# Mutating a minibinder against a SiaC family protein

The target was a SiaC family regulatory phosphoprotein domain-containing protein from Alphaproteobacteria.

Target sequence: MTTIFSSCGPPSDCWDVMEIISKKSNRMPGVSHDVEAGLVTINGEAYPEDVTASFEPIIESLSEILAGPEARPVEIRFELQYFNSGSSRKILEIIRLIETAPVAHKVSWVADPEDDEMIDHGNRFSRAVPDLAFAIVEEEL

Starting binder sequence: SRRRVVIYFGAKNPEALYWLIMSYLREAIEEGDDEAIEQILYQMRELMKDDPEVREYFIRKMAEQQ

Predicted starting complex, target first:
Amino acid sequence: MTTIFSSCGPPSDCWDVMEIISKKSNRMPGVSHDVEAGLVTINGEAYPEDVTASFEPIIESLSEILAGPEARPVEIRFELQYFNSGSSRKILEIIRLIETAPVAHKVSWVADPEDDEMIDHGNRFSRAVPDLAFAIVEEEL
Amino acid sequence: SRRRVVIYFGAKNPEALYWLIMSYLREAIEEGDDEAIEQILYQMRELMKDDPEVREYFIRKMAEQQ
Repeated sequence: MTTIFSSCGPPSDCWDVMEIISKKSNRMPGVSHDVEAGLVTINGEAYPEDVTASFEPIIESLSEILAGPEARPVEIRFELQYFNSGSSRKILEIIRLIETAPVAHKVSWVADPEDDEMIDHGNRFSRAVPDLAFAIVEEEL
Repeated sequence: SRRRVVIYFGAKNPEALYWLIMSYLREAIEEGDDEAIEQILYQMRELMKDDPEVREYFIRKMAEQQ
């Protein structure tokens, strides 16, 4: 886990704490946790050669954030431009982990308004987790 | 300038739904995004029209925040 700090200035301002859970690469999304904002962002593309091995450390870290002894409500924001079928299954696994956590979290599924397929994925995922607070958001990226 | 439009809010639990909607509404207000505010309020009213439990919960919560 890599922590990056951004100084806001002295004492009337805040400190931003950003934890890098997984570095963005060509084949895997970046995963970061803005602790003060209560925001986990998953952004990029997912088509790794070894799906299980690539997702395992992400799922482990998310399990601690979502359900660990210090877990607090967070928004999990998905900003994915592409993912293959193997990654789709792992993404669903993550979303079900969010739904079943003992602390109530929420999901934002962000897609370009022209990316009908990504919007359709958001709709399908939302229907798979009816107990989860789930928003589908269009944003020009 | 980025434009963000929420096209779907979903949750079976009225409390979770309220929390979700209000988080987006608060953000739209802070950004001064009048179009987003109007869209979110429209969706909120439609959800309340479609589900009496949602309507009753939302009315109560909004009254408590006065």

All structures and binding effects described here were computed, not measured.

## Trial 1: S23N+Y24D

Set against the starting design, the first incumbent, S23N+Y24D was a much weaker predicted binder. On the binder's first helix, Y24 had hydrogen-bonded to target S108 and covered target A135 and V137. D24 kept no steady contact and the pose shifted, while position 23 still only grazed target K106. Losing the ring over a nonpolar patch was the likelier cause, though neither mutation was tested alone.

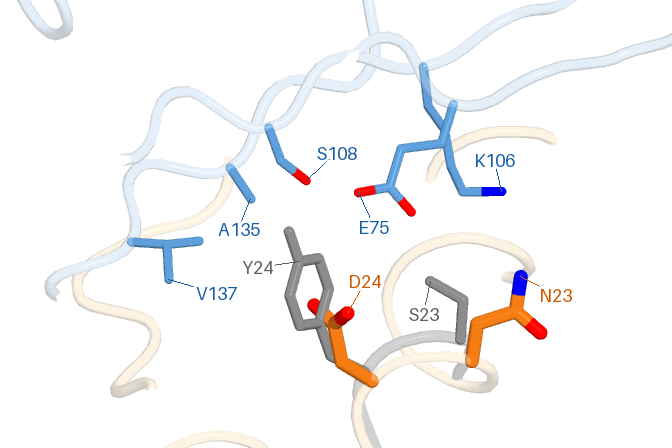
S23N+Y24D near target K106, S108, A135 and V137, with old side chains gray, new ones orange and target residues blue. In every panel, a dashed line is a polar contact in that particular model; the text counts only contacts that most of the models share.

## Trial 2: F9H

The F9H variant was predicted to be a far worse binder than the incumbent. F9, on the binder's strand, had only brushed target F134 and A135, yet the variant could not be placed reliably. Such light contacts did not explain the loss; perhaps polar histidine supported the strand poorly.

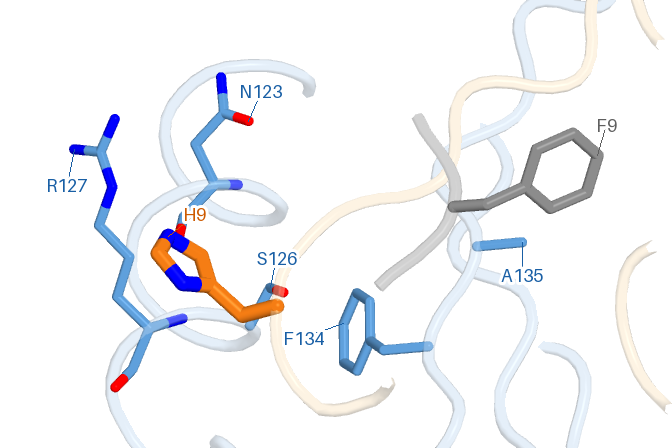
F9H laid onto the incumbent's pose, near target F134 and A135.

## Trial 3: Y8D

Against the incumbent, Y8D lost heavily on predicted affinity. Binder Y8 had paired its backbone with target I136, rested against that residue and hydrogen-bonded to target S126. No dependable pose emerged with aspartate, which is short, charged and a poor strand former, and so may have disrupted the pairing.

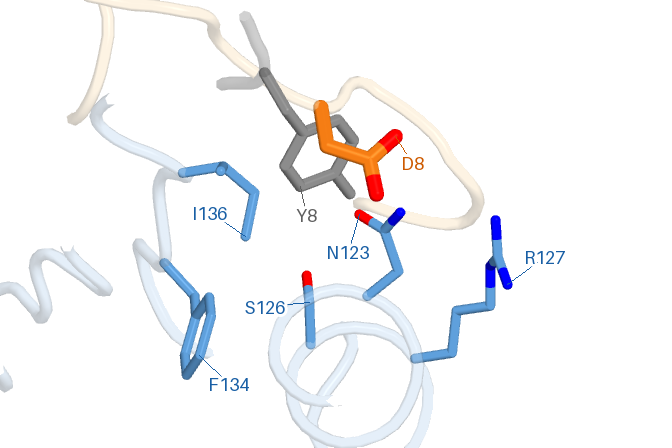
Y8D beside target S126 and I136.

## Trial 4: A11E+K12R

Had A11E+K12R been adopted, the predicted hold on the target would have been far weaker. In the loop after the binder's strand, A11 had touched target A133, and K12 had made a backbone hydrogen bond to target P130. The variant's placement was uncertain. Glutamate may have crowded the loop, but arginine could have contributed.

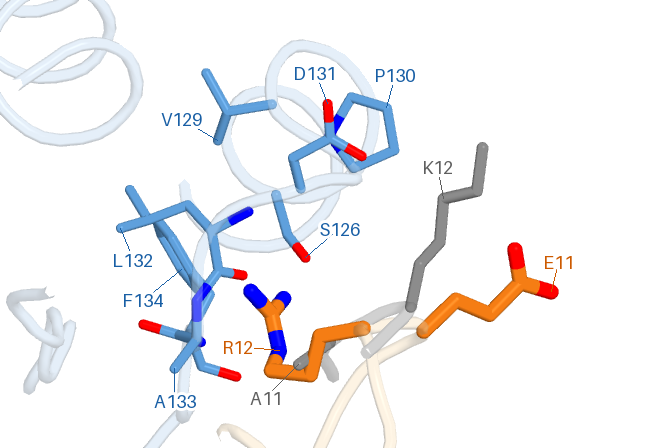
A11E+K12R overlaid on the incumbent's pose, near target P130, D131 and A133.

## Trial 5: R2L+F9M

For R2L+F9M, computed binding was much lower. Leucine removed the salt bridge between the binder's N-terminal R2 and target E139. M9 merely skimmed target F134, and binder Y8 lost its hydrogen bond to target S126. The effects of removing a charge and an aromatic ring could not be separated.

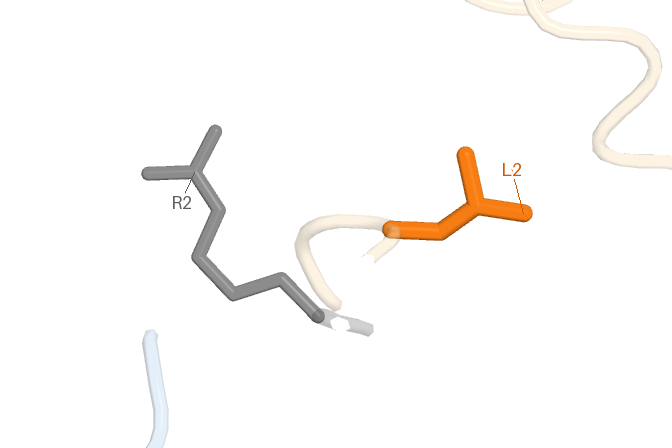
R2L with the old binder laid onto the new pose and no target residue close enough to draw.

## Trial 6: I7S

The modelled complex bearing I7S was likely far looser than the incumbent's. Serine kept this strand position's backbone bond to target I136 but lost contact with target E138. The pose shifted, with binder R3 replacing R2 at target E139. The strand plausibly missed a nonpolar, beta-branched residue, a type that favors an extended backbone.

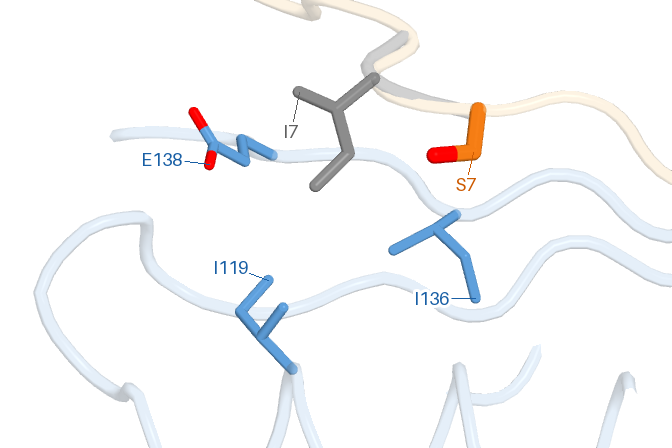
I7S beside target I136 and E138.

## Trial 7: K12M+L20M

Compared with the incumbent, K12M+L20M was a much weaker binder in prediction. Binder K12 had lain against target P130, while L20 reached from the helix to target K106, A133, F134 and A135. The variant had no trustworthy pose, so contacts could not show which methionine was responsible.

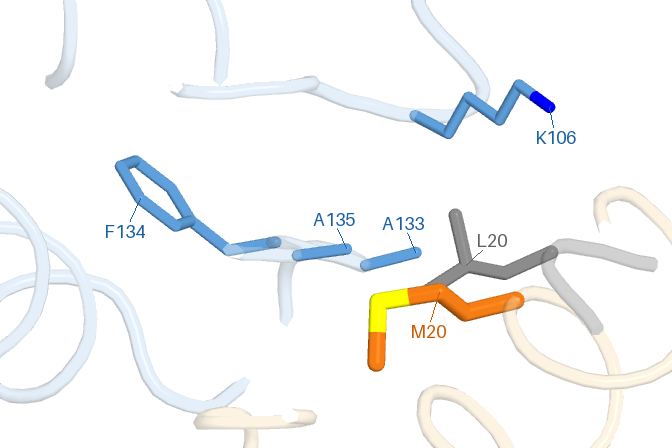
L20M near target K106, A133, F134 and A135.

## Trial 8: I7F+L20M

I7F+L20M was computed to be a far worse binder than the incumbent. M20 kept leucine's partners, while F7 retained target I136 but lost target E138. The side-chain bonds of binder R2 and Y8 also disappeared. A second loss involving L20M suggested that flexible methionine suited this patch poorly, although it was never isolated.

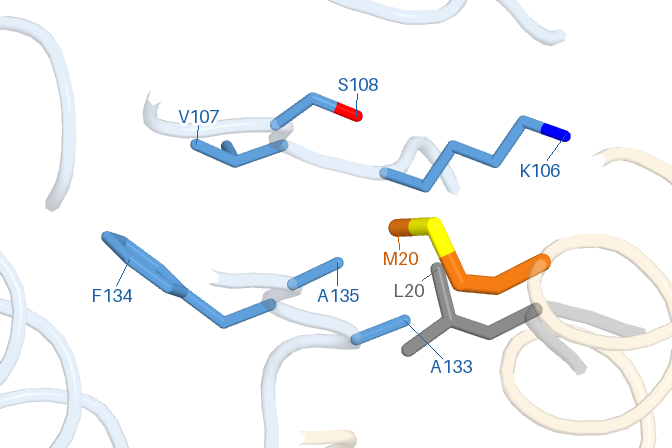
L20M among target K106, S108, A133 and A135.

## Trial 9: V5I+A16G

V5I+A16G fell far behind the incumbent on predicted affinity. Binder position 5 exchanged a backbone bond with target E138 for contact with target V137, and binder R2 and Y8 again lost their side-chain bonds. Position 16 stayed at the fringe of target A133. Glycine may have destabilized the helix, which contacts would not reveal.

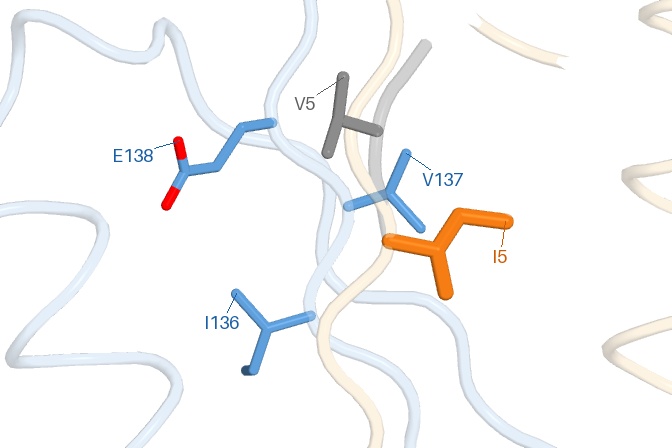
V5I beside target I136, V137 and E138.

## Trial 10: V5T

With V5T adopted, the target would have been held about as tightly, by prediction, so the incumbent stayed. Threonine, shaped like valine, preserved the backbone bond to target E138. Binder Y8 lost its hydrogen bond to target S126 here too, suggesting that this bond alone did not explain the earlier losses.

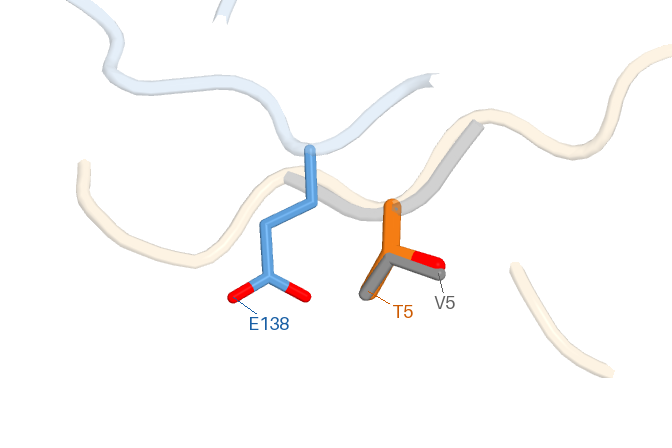
V5T beside target E138.

## Trial 11: G10K

For G10K, predicted binding was higher, and the variant became the incumbent. Glycine had offered only a backbone bond to target F134. Lysine kept it, laid its long side chain against target S126, F134 and I136, and hydrogen-bonded to target N123, apparently filling unused space.

The start of the binder's strand also rearranged: V6 now paired with target E138, and I7 met target V137. Binder R2 lost its salt bridge, which was evidently dispensable in this arrangement.

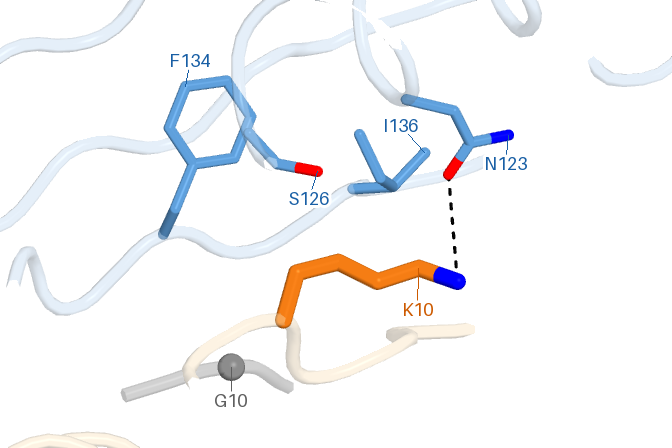
G10K among target N123, S126, F134 and I136.

## Trial 12: I7V+L20I

The modelled complex with I7V+L20I was likely tighter than the incumbent's, and both mutations were carried forward. V7 still met target V137, and I20 kept leucine's partners. Target A135 gained contact with binder F9 and lost it with Y24, while binder E27 no longer sat near the like-charged target E75. Subtly better seating may explain the gain, which could not be assigned to either mutation.

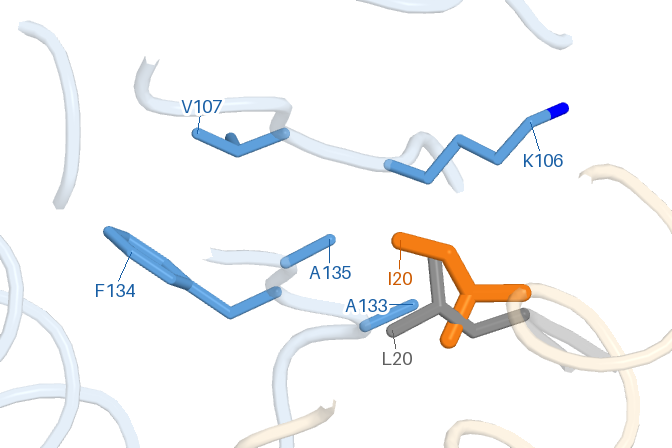
L20I against target K106, A133, F134 and A135.

## Trial 13: A11L+N13F

Set against the incumbent, A11L+N13F was a far weaker predicted binder. In the binder's loop, A11 had lightly touched target P130 and L132 through F134, and N13 had rested on target D131. No reliable pose remained. Leucine may have been too bulky, or phenylalanine a poor neighbor for the aspartate.

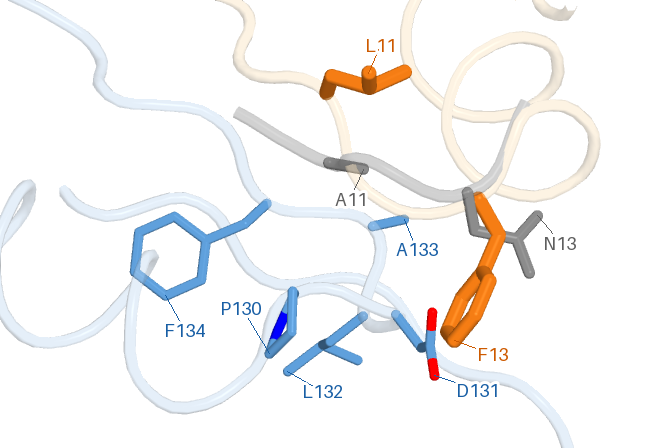
A11L+N13F laid onto the incumbent's pose, near target P130 through F134.

## Trial 14: A11S+W19Y

A11S+W19Y was predicted to be a better binder than the incumbent and replaced it. S11 added a small hydroxyl and hydrogen-bonded to the backbone of target P130 and L132. On the helix, W19 had spread across target P73 and A104 through K106; Y19 kept contact with target K106 and hydrogen-bonded to it and to the backbone of target A104. Either set of new bonds could have helped.

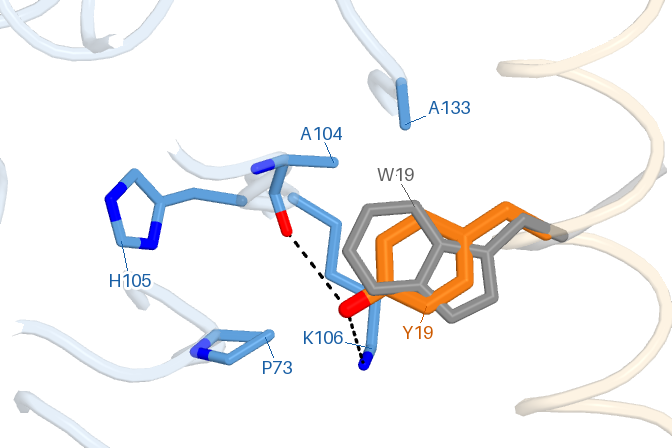
W19Y near target P73, A104, H105 and K106.

## Trial 15: R4A+K10E

Against the incumbent, R4A+K10E lost on computed affinity. Binder position 4 was marginal to the interface before and after. E10 kept the backbone pairing but gave up the hydrogen bond to target N123 and the packing against target F134. That pointed to K10E, although both mutations made the binder less positive near an acidic target strand.

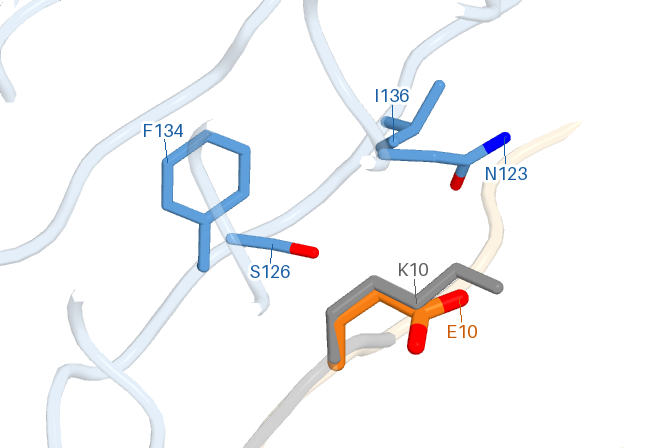
K10E among target N123, S126, F134 and I136.

## Trial 16: F9W+K12I

Adopting F9W+K12I would have greatly weakened the predicted hold on the target. W9 still contacted target A135, and I12 still bonded to target P130, while binder S11 switched a hydrogen bond from target P130 to F134. These small changes did not account for so large a loss.

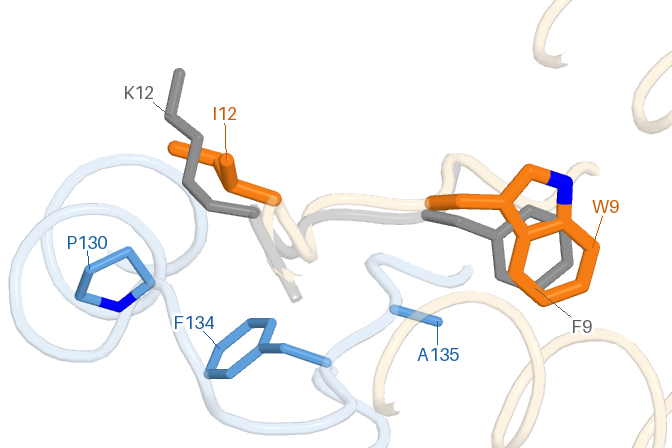
F9W+K12I beside target P130, F134 and A135.

## Trial 17: V5I+V6K

For V5I+V6K, predicted binding was about steady, and the incumbent stayed. I5 had less contact with target E139 than valine had, while K6 preserved the backbone bond to target E138. Backbone pairing probably mattered more than side-chain identity at this end of the strand.

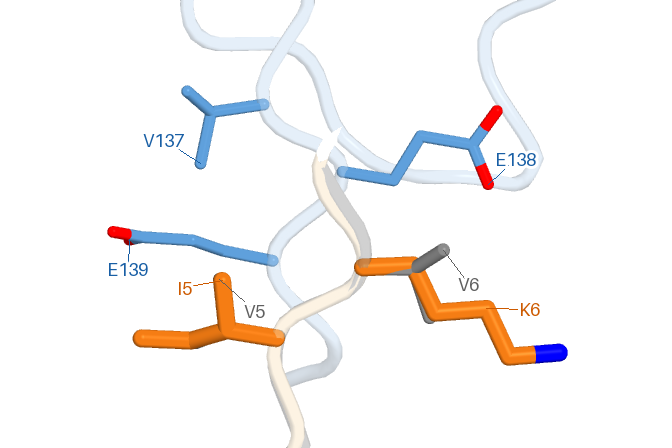
V5I+V6K alongside target V137, E138 and E139.

## What the predictions favor

The best design carried I7V+G10K+A11S+W19Y+L20I and was predicted to bind far better than the start.

Final sequence: SRRRVVVYFKSKNPEALYYIIMSYLREAIEEGDDEAIEQILYQMRELMKDDPEVREYFIRKMAEQQ

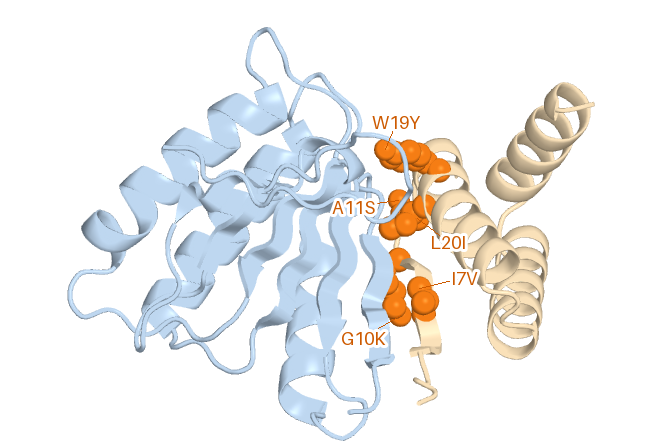
The final complex, with the target pale blue, the binder pale orange and the mutated side chains as orange spheres.

The predictions favored a binder strand whose positions 6, 8 and 10 paired with the backbone of target E138, I136 and F134. The preferred side chains were branched and nonpolar at 7, tyrosine at 8, phenylalanine at 9 and lysine at 10, reaching target N123. In the loop, a small hydroxyl at 11 suited the target's backbone, with K12 and N13 retained. On the helix, Y19 and Y24 supplied hydrogen bonds on either side of a branched, nonpolar I20. Binder positions 5 and 6 tolerated some change.

The predictions disfavored serine at 7, aspartate at 8 and histidine at 9. Paired mutations argued less directly against bulk at 11, acidic residues at 10 or 24, methionine at 20, glycine at 16, and replacing F9, K12 or N13.